Interviewer: The target is a Cupin 2 conserved barrel domain-containing protein from Aureobasidium.

Target sequence: MAPKSRKEAEAEVRGWGFSHVFTWTDRPNAHYPPHTHAGVTTHLVLKGSLTLTYPDDPDPRKEQCHVGDRFDVDANKCHEVWIGPEGCTYVIGE

Starting nanobody, numbered sequentially: DVQLVESGGGLVQPGGSLRLSCAYSGSTSGIQYVDWYRQAPGKERELVAGISVLGYSYADSTNYADSVKGRFTISRDSAKNTVYLQMNSLKPEDTAVYYCNAAKLIDLELYDYWGQGTQVTVSS

In silico complex, binder last:
């Protein structure tokens, strides 16, 4: 089976119910300090990897996301992200 | 294909200011980053400043080489497809050819496009 294309992945995220869908690539080792977004966001990893944490959770854990992984961030949920050494390409829905 | 045209270079005295422009055109959908590099004679090309050219909800981010922090400011005008480098308090060490680079996402990969460069000379 051929790998999921960017077009197929964006369509899948739209099918999940997100009206604003786009693909983004972060450069290797980029760091997003703890921050929030006003609305729910979804992320579907297409290439590379990232590490996610929720620093305001009791006993916060780091979660690794690789190709094919999805993570959603609730509205106003504080999160922090580290982009892997090869960068990360992912579809964002919001 | 993406075309990049730098302008605004010239000769200036130490302590002076210049504003460089990088106008990008062509197939510009998918450009995510626009960076300024410079290359002095006998030296490697080095990153000077960069800006992310953002998608919807995410704020632009900027970054600077240590040697220019506090003196140079990168900014963009999305309506004109142009990125600026405001260079203040110029020093002889800033003498170089300044190049604009755009990184465009095609499918899943970033591809770099380069301008031809503009000369900046800081000399008394």
């Amino acid at each position: 089976m051929a790998p999921k294309s960017r077009k197929e992945a964006e369509a899948e995220v739209r099918g999940w119910g997100f009206s604003h869908v786009f693909t983004w690539t972060d450069r290797p080792n980029a760091h997003y300090p703890p921050h929030t977004h006003a609305g729910v966001t979804t992320h579907l990893v297409l290439k590379g990897s990232l590490t996610l944490t929720y620093p305001d959770d009791p006993d916060p854990r780091k979660e690794q996301c690789h190709v094919g992984d999805r993570f959603d961030v609730d509205a106003n949920k504080c999160h922090e992200v580290w982009i892997g050494p090869e960068g990360c390409t992912y579809v964002i829905g919001e | 294909d993406v075309q990049l045209v730098e302008s605004g270079g010239g000769l200036v005295q130490p302590g002076g200011s210049l504003r460089l422009s990088c106008a990008y055109s062509g197939s510009t959908s998918g450009i995510q980053y626009v960076d300024w590099y410079r290359q002095a004679p006998g030296k490697e090309r080095e990153l000077v400043a960069g800006i992310s050219v953002l998608g919807y909800s995410y704020a632009d981010s900027t970054n600077y080489a240590d040697s220019v922090k506090g003196r140079f400011t990168i900014s963009r005008d999305s309506a004109k497809n142009t990125v600026y480098l405001q260079m203040n308090s110029l020093k002889p060490e800033d003498t170089a050819v300044y190049y604009c680079n755009a990184a465009k996402l095609i499918d899943l990969e970033l591809y770099d496009y380069w301008g031809q460069g503009t000369q900046v000379t800081v000399s008394s």

Designer: All structures and outcomes here are computed predictions, untested by experiment.

Interviewer: What does p.Tyr56Gly + p.Ser57Leu do in the nanobody's CDR2?

Designer: It is predicted to be deleterious. Leu57 gains packing against target His37, Thr41 and Glu94, but glycine gives up the ring that lay against target His20, Phe22 and Glu94, probably the greater loss.

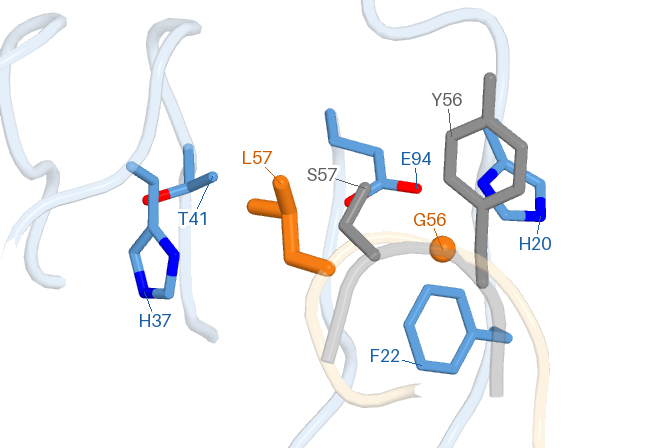
Mutations p.Tyr56Gly + p.Ser57Leu near target Phe22, His37 and Glu94, with old side chains gray, new ones orange and target residues blue. Here and below, any dashes link polar atoms that lie close in one sampled model; a bond that most other predictions lack is treated as absent in the text.

Interviewer: And p.Tyr56Gln + p.Leu105Ala + p.Asp107Glu + p.Leu108Phe?

Designer: Predicted affinity decreases. Phe108 in CDR3 adds contact with target Arg6 and Lys47, but Gln56 keeps only target His20, and Ala105 loses target Thr23. The lost packing may outweigh the gain.

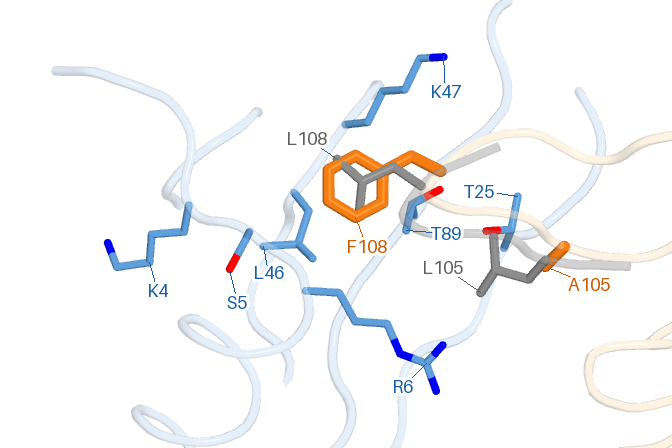
Mutations p.Leu108Phe + p.Leu105Ala near target Arg6, Thr25, Leu46 and Thr89.

Interviewer: What about p.Ser52Ile + p.Gly55Glu + p.Asp107Glu + p.Glu109Asp?

Designer: This variant is predicted to be beneficial and becomes the running best. The longer Glu107 hydrogen-bonds to the backbone of target Arg6, Asp109 keeps the salt bridge to target Lys47, and Ile52 puts a more hydrophobic group against target Trp24. Glu55 makes no lasting contact. No single mutation can take the credit.

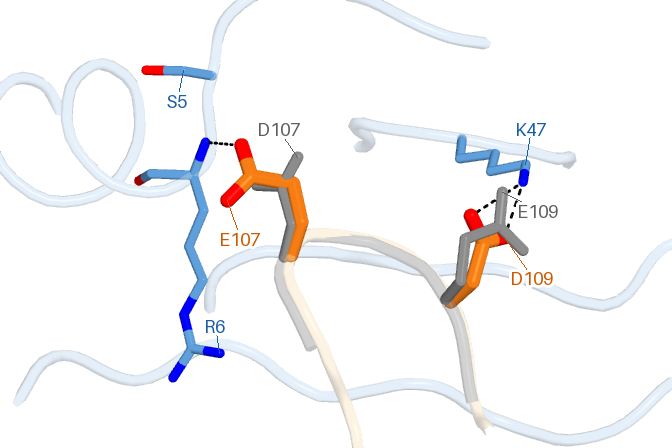
Mutations p.Glu109Asp + p.Asp107Glu beside target Ser5, Arg6 and Lys47.

Interviewer: On that background, p.Asp35Thr + p.Leu54Ile + p.Ala59Ser + p.Leu110Asp?

Designer: Predicted affinity falls. The salt bridge to target Arg27 moves from binder position 35 to Asp110, while binder Tyr33 loses its hold on target Thr25 and Arg27. Ser59 also leaves target Tyr32. The new charge pair apparently cannot compensate.

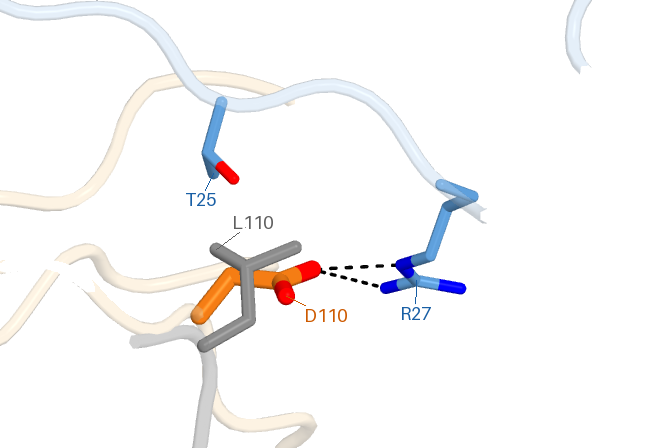
Mutation p.Leu110Asp beside target Thr25 and Arg27.

Interviewer: How does p.Ile52Phe + p.Leu54Met + p.Ala59Trp + p.Asp109Ala fare?

Designer: It is predicted to be strongly deleterious. Trp59 makes extensive new contacts, including a hydrogen bond to target Tyr90, but Ala109 cannot pair with target Lys47. That loss, or crowding by larger side chains around target Trp24, could be responsible.

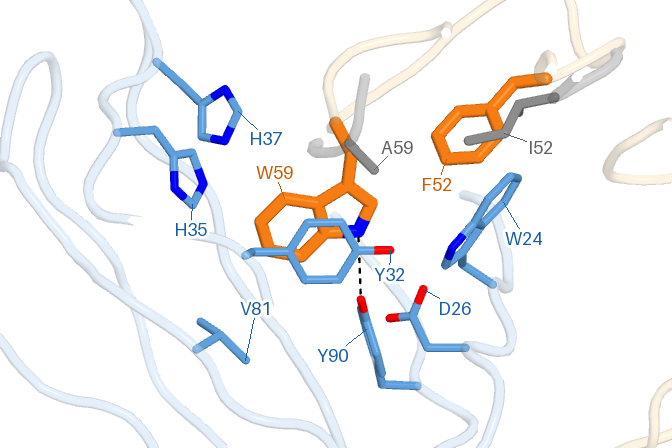
Mutations p.Ala59Trp + p.Ile52Phe near target Trp24, Tyr32 and Tyr90.

Interviewer: And p.Gln32Trp alone, in CDR1?

Designer: Predicted affinity drops sharply, and the model cannot place the nanobody reliably. Gln32 lay against target Trp24 and hydrogen-bonded to the backbone of target Thr25. A bulky indole probably cannot reproduce that fit.

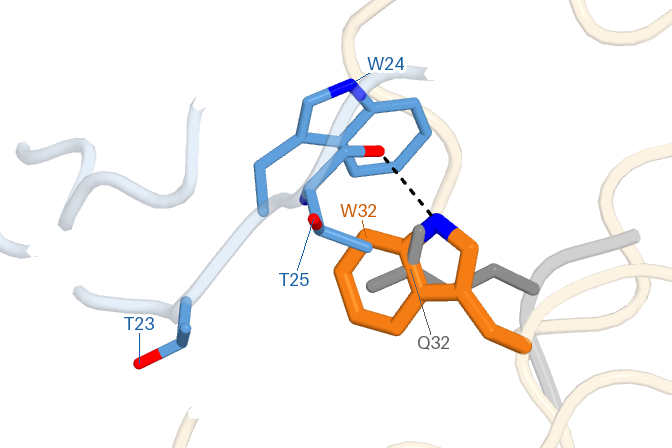
Mutation p.Gln32Trp with target Thr23, Trp24 and Thr25.

Interviewer: What happens with p.Tyr33Phe + p.Asn101Gly?

Designer: The pair is predicted to be deleterious. Without a hydroxyl, Phe33 loses the hydrogen bond to the backbone of target Thr25, and binder Asp35 loses its salt bridge to target Arg27. Asn101 only grazed that arginine, though glycine could also loosen CDR3.

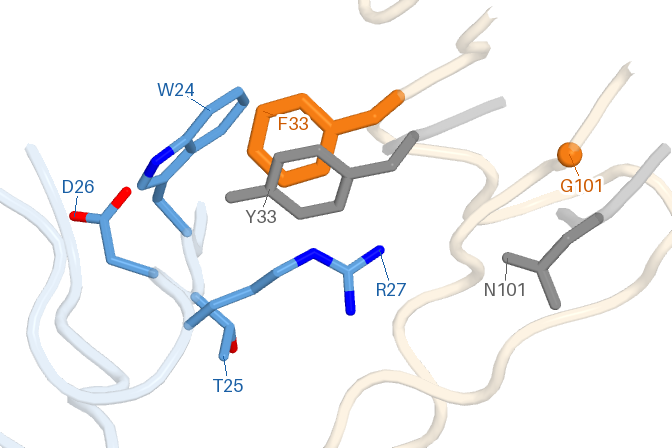
Mutations p.Tyr33Phe + p.Asn101Gly near target Trp24, Thr25 and Arg27.

Interviewer: And p.Ser29Asp + p.Ser57Arg?

Designer: Predicted affinity increases, making this the running best. Arg57 forms a salt bridge with target Glu94, and neighbouring binder Tyr56 gains contact with target Trp24 and Tyr32. Position 29 has no stable contact either way, so arginine is the likelier contributor.

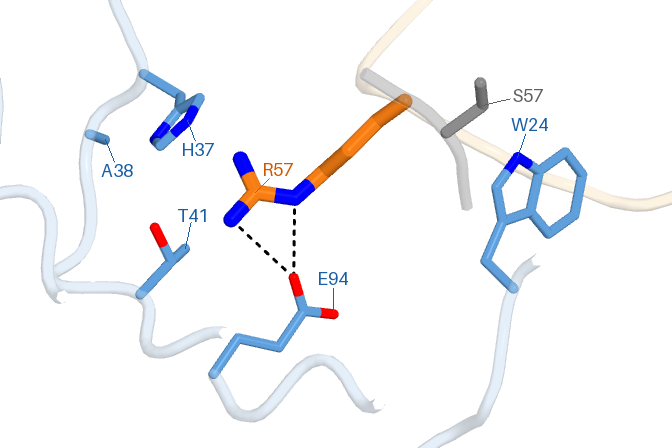
Mutation p.Ser57Arg near target His37, Ala38 and Glu94.

Interviewer: From there, p.Ile52Leu + p.Tyr56Trp + p.Tyr58Ala + p.Asp109Ser?

Designer: The variant is predicted to be highly deleterious. Trp56 loses tyrosine's hydrogen bonds to target Tyr32 and Tyr90, and Ala58 abandons target His37, Thr41, Ile92 and Glu94. Binder Arg57 loses its salt bridge, while Ser109 offers target Lys47 only a hydrogen bond.

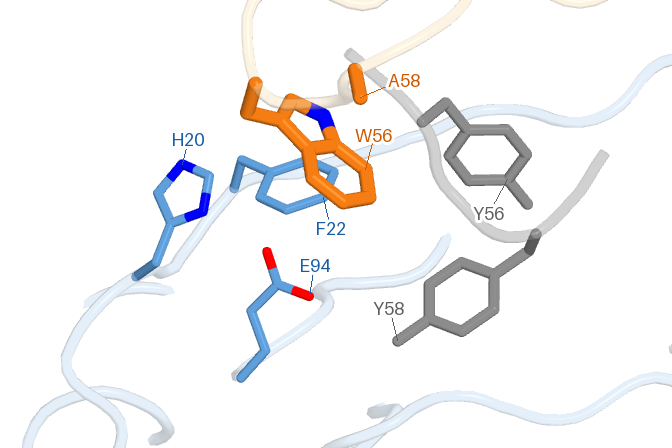
Mutations p.Tyr56Trp + p.Tyr58Ala near target His20, Phe22 and Glu94, with the old binder overlaid on the new pose.

Interviewer: What does p.Gln32Arg do?

Designer: It causes a large decrease in predicted affinity. Arg32 still rests on target Trp24, but loses the hydrogen bond to target Thr25 and brings positive charge near target Arg6. Binder Tyr56 loses its hydrogen bonds too. Both replacements suggest that glutamine's size and neutral amide suit this spot.

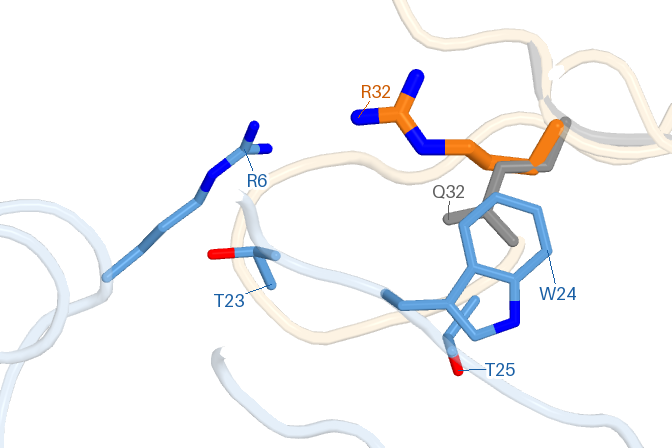
Mutation p.Gln32Arg near target Arg6, Trp24 and Thr25.

Interviewer: How about p.Asp35Glu + p.Leu54Phe + p.Tyr56His + p.Leu110Phe?

Designer: Together they are predicted to be strongly deleterious. Glu35 preserves the salt bridge and both phenylalanines add packing, but His56 retains only target Phe22, and binder Tyr58 loses its hydrogen bond to target Glu94. Disrupting those tyrosine contacts plausibly dominates.

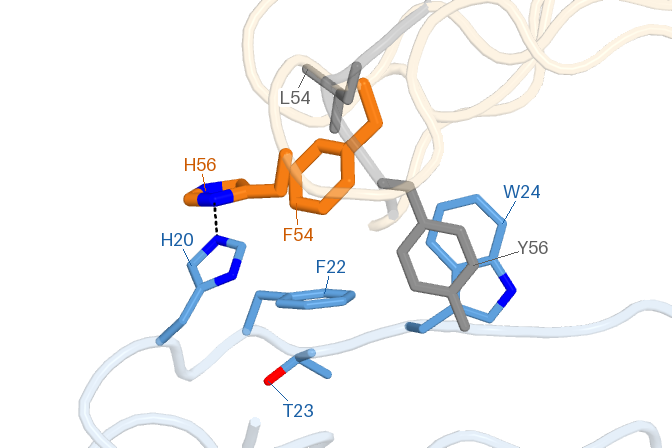
Mutations p.Tyr56His + p.Leu54Phe near target Phe22 and Trp24, with the old binder superimposed on the new pose.

Interviewer: And p.Ile52Pro + p.Leu105Asn + p.Glu107Asp + p.Leu108Asp?

Designer: Predicted affinity falls steeply, with no trustworthy binding mode to inspect. Polar groups replace leucines that covered target Thr23, Leu46 and Thr89, and proline may distort CDR2, but their effects cannot be separated.

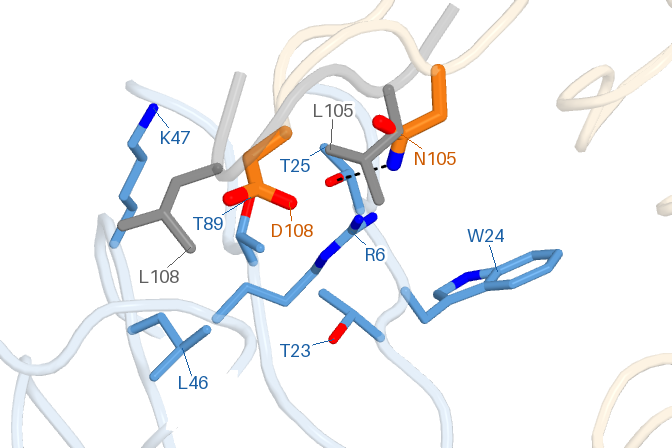
Mutations p.Leu108Asp + p.Leu105Asn with target Thr23, Leu46 and Thr89.

Interviewer: What about p.Arg57Ser + p.Glu107Asp?

Designer: Restoring these starting residues is predicted to be deleterious. The salt bridge to target Glu94 and the hydrogen bond to target Arg6 both vanish, suggesting that at least one of the longer side chains matters.

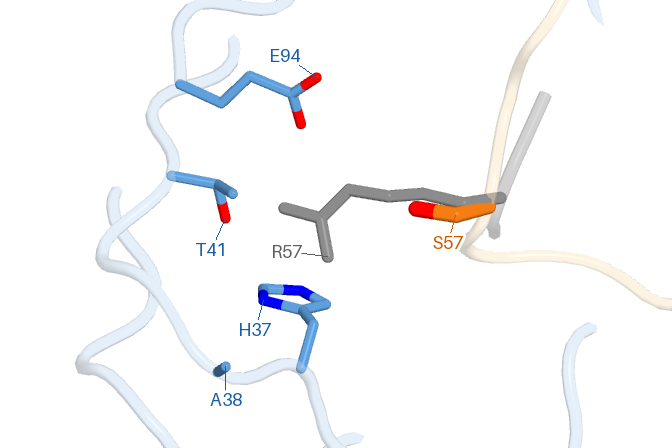
Mutation p.Arg57Ser near target His37, Ala38 and Glu94.

Interviewer: And p.Asp35Tyr + p.Ile52Phe?

Designer: Predicted affinity decreases greatly. Tyr35 hydrogen-bonds to target Arg27 but lacks the complementary charge. Phe52 stays on target Trp24, while binder Tyr56 loses target Tyr32, possibly through crowding.

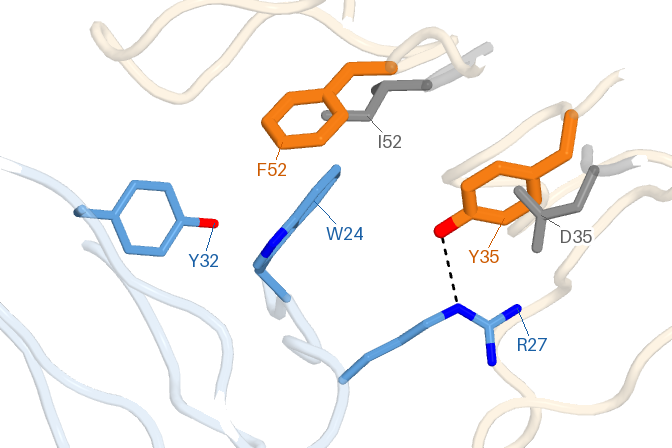
Mutations p.Ile52Phe + p.Asp35Tyr near target Trp24, Arg27 and Tyr32.

Interviewer: What comes of p.Tyr56His + p.Ala59Tyr?

Designer: This is predicted to be deleterious. Tyr59 spreads across target Phe22, His37, Thr41, Ile92 and Glu94, but His56 again keeps only target Phe22. CDR1 also loses its salt bridge and Tyr33's backbone hydrogen bond, so the new ring seems to come at a wider cost.

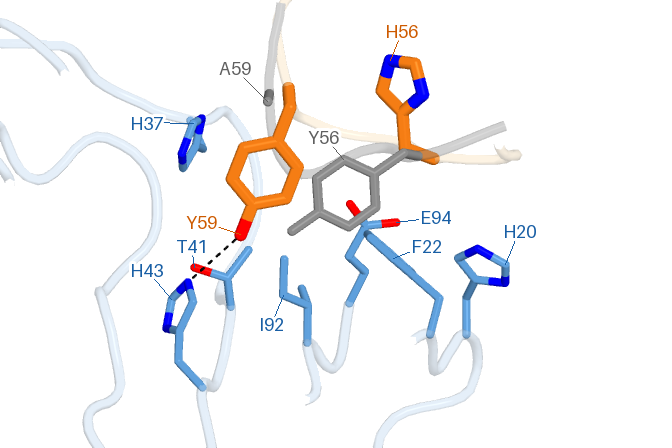
Mutations p.Tyr56His + p.Ala59Tyr near target Phe22, His37 and Glu94, with the old binder laid over the new pose.

Interviewer: And p.Leu54Ala?

Designer: Predicted affinity increases, and this becomes the running best. Alanine touches target Trp24 just as leucine did, so the contacts do not explain the gain. A smaller side chain may let the loop settle more comfortably.

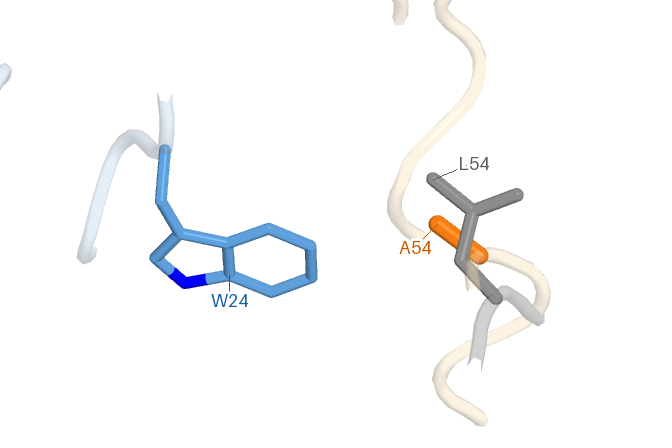
Mutation p.Leu54Ala beside target Trp24.

Interviewer: What about p.Tyr56Arg?

Designer: It is predicted to be severely deleterious. Arginine still hydrogen-bonds to target Tyr32 and Tyr90, but loses packing on target Tyr32 and Ile92, and binder Tyr58 loses its hydrogen bond to target Glu94. Hydrogen bonding alone seems insufficient in this largely aromatic patch.

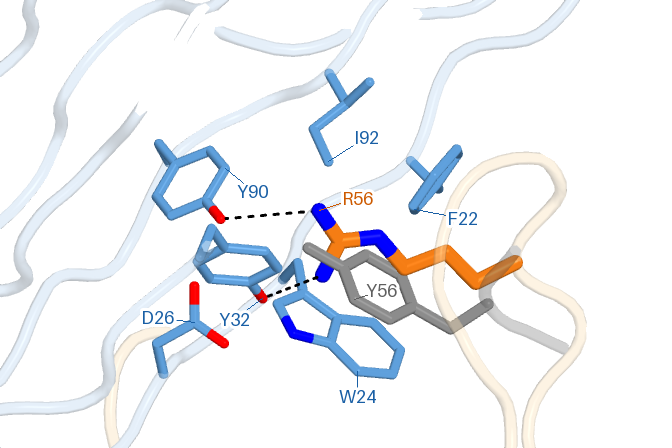
Mutation p.Tyr56Arg among target Phe22, Trp24, Tyr32, Tyr90 and Ile92.

Interviewer: And p.Leu108Val?

Designer: That is predicted to be neutral, so the running best keeps leucine. Valine loses target Arg6 but preserves packing on target Leu46 and Thr89 and the backbone hydrogen bond to the latter, which appears to be enough.

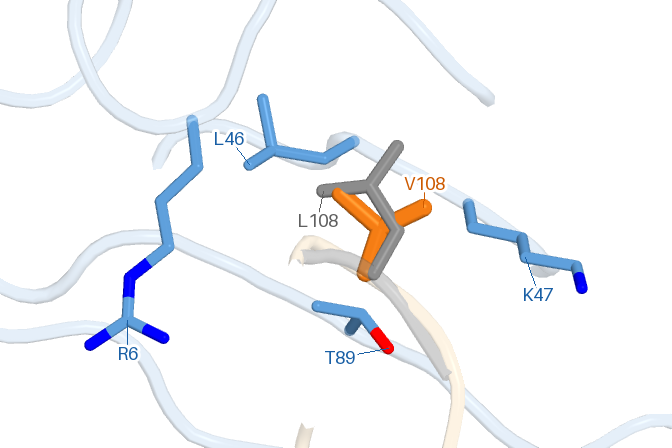
Mutation p.Leu108Val near target Arg6, Leu46 and Thr89.

Interviewer: Which design is best overall?

Designer: The one carrying p.Ser29Asp + p.Ser52Ile + p.Leu54Ala + p.Gly55Glu + p.Ser57Arg + p.Asp107Glu + p.Glu109Asp. It has a confidently modelled interface and much higher predicted affinity than the start.

Its sequence is: DVQLVESGGGLVQPGGSLRLSCAYSGSTDGIQYVDWYRQAPGKERELVAGIIVAEYRYADSTNYADSVKGRFTISRDSAKNTVYLQMNSLKPEDTAVYYCNAAKLIELDLYDYWGQGTQVTVSS

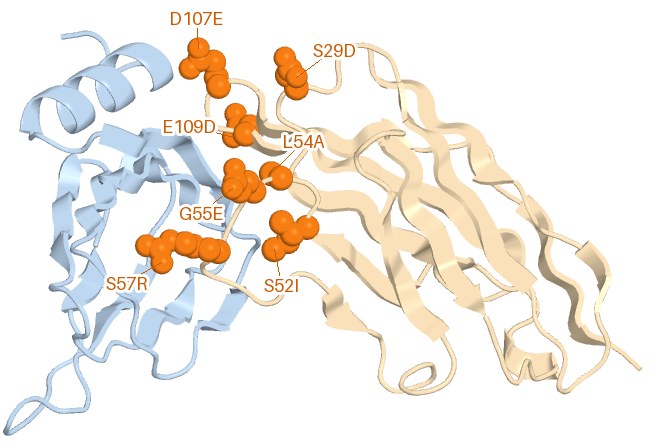
The final complex, with the target pale blue, the binder pale orange and side chains that differ from the start as orange spheres.

Interviewer: So what does this target want from a binder?

Designer: The predictions favor a close fit around target Trp24 and Thr25: binder Gln32 and Tyr33 hydrogen-bonding to the backbone, with Ile52 and a small Ala54 against the indole. They favor tyrosine at binder position 56, combining a ring and a hydroxyl among the target's aromatics, and Tyr58 beside target His37 and Glu94.

Around these, they favor complementary charges: binder Asp35 with target Arg27, Arg57 with target Glu94, and Asp109 with target Lys47. In CDR3, they favor Glu107 reaching the backbone of target Arg6, leucines at 105 and 110, and leucine or valine at 108. Several of these preferences rest on combined mutations and are less certain.

They disfavor replacing binder Gln32 or Tyr56, removing the salt bridges, and adding bulky rings at binder positions 52, 54 or 59, where extra contacts repeatedly accompany losses elsewhere.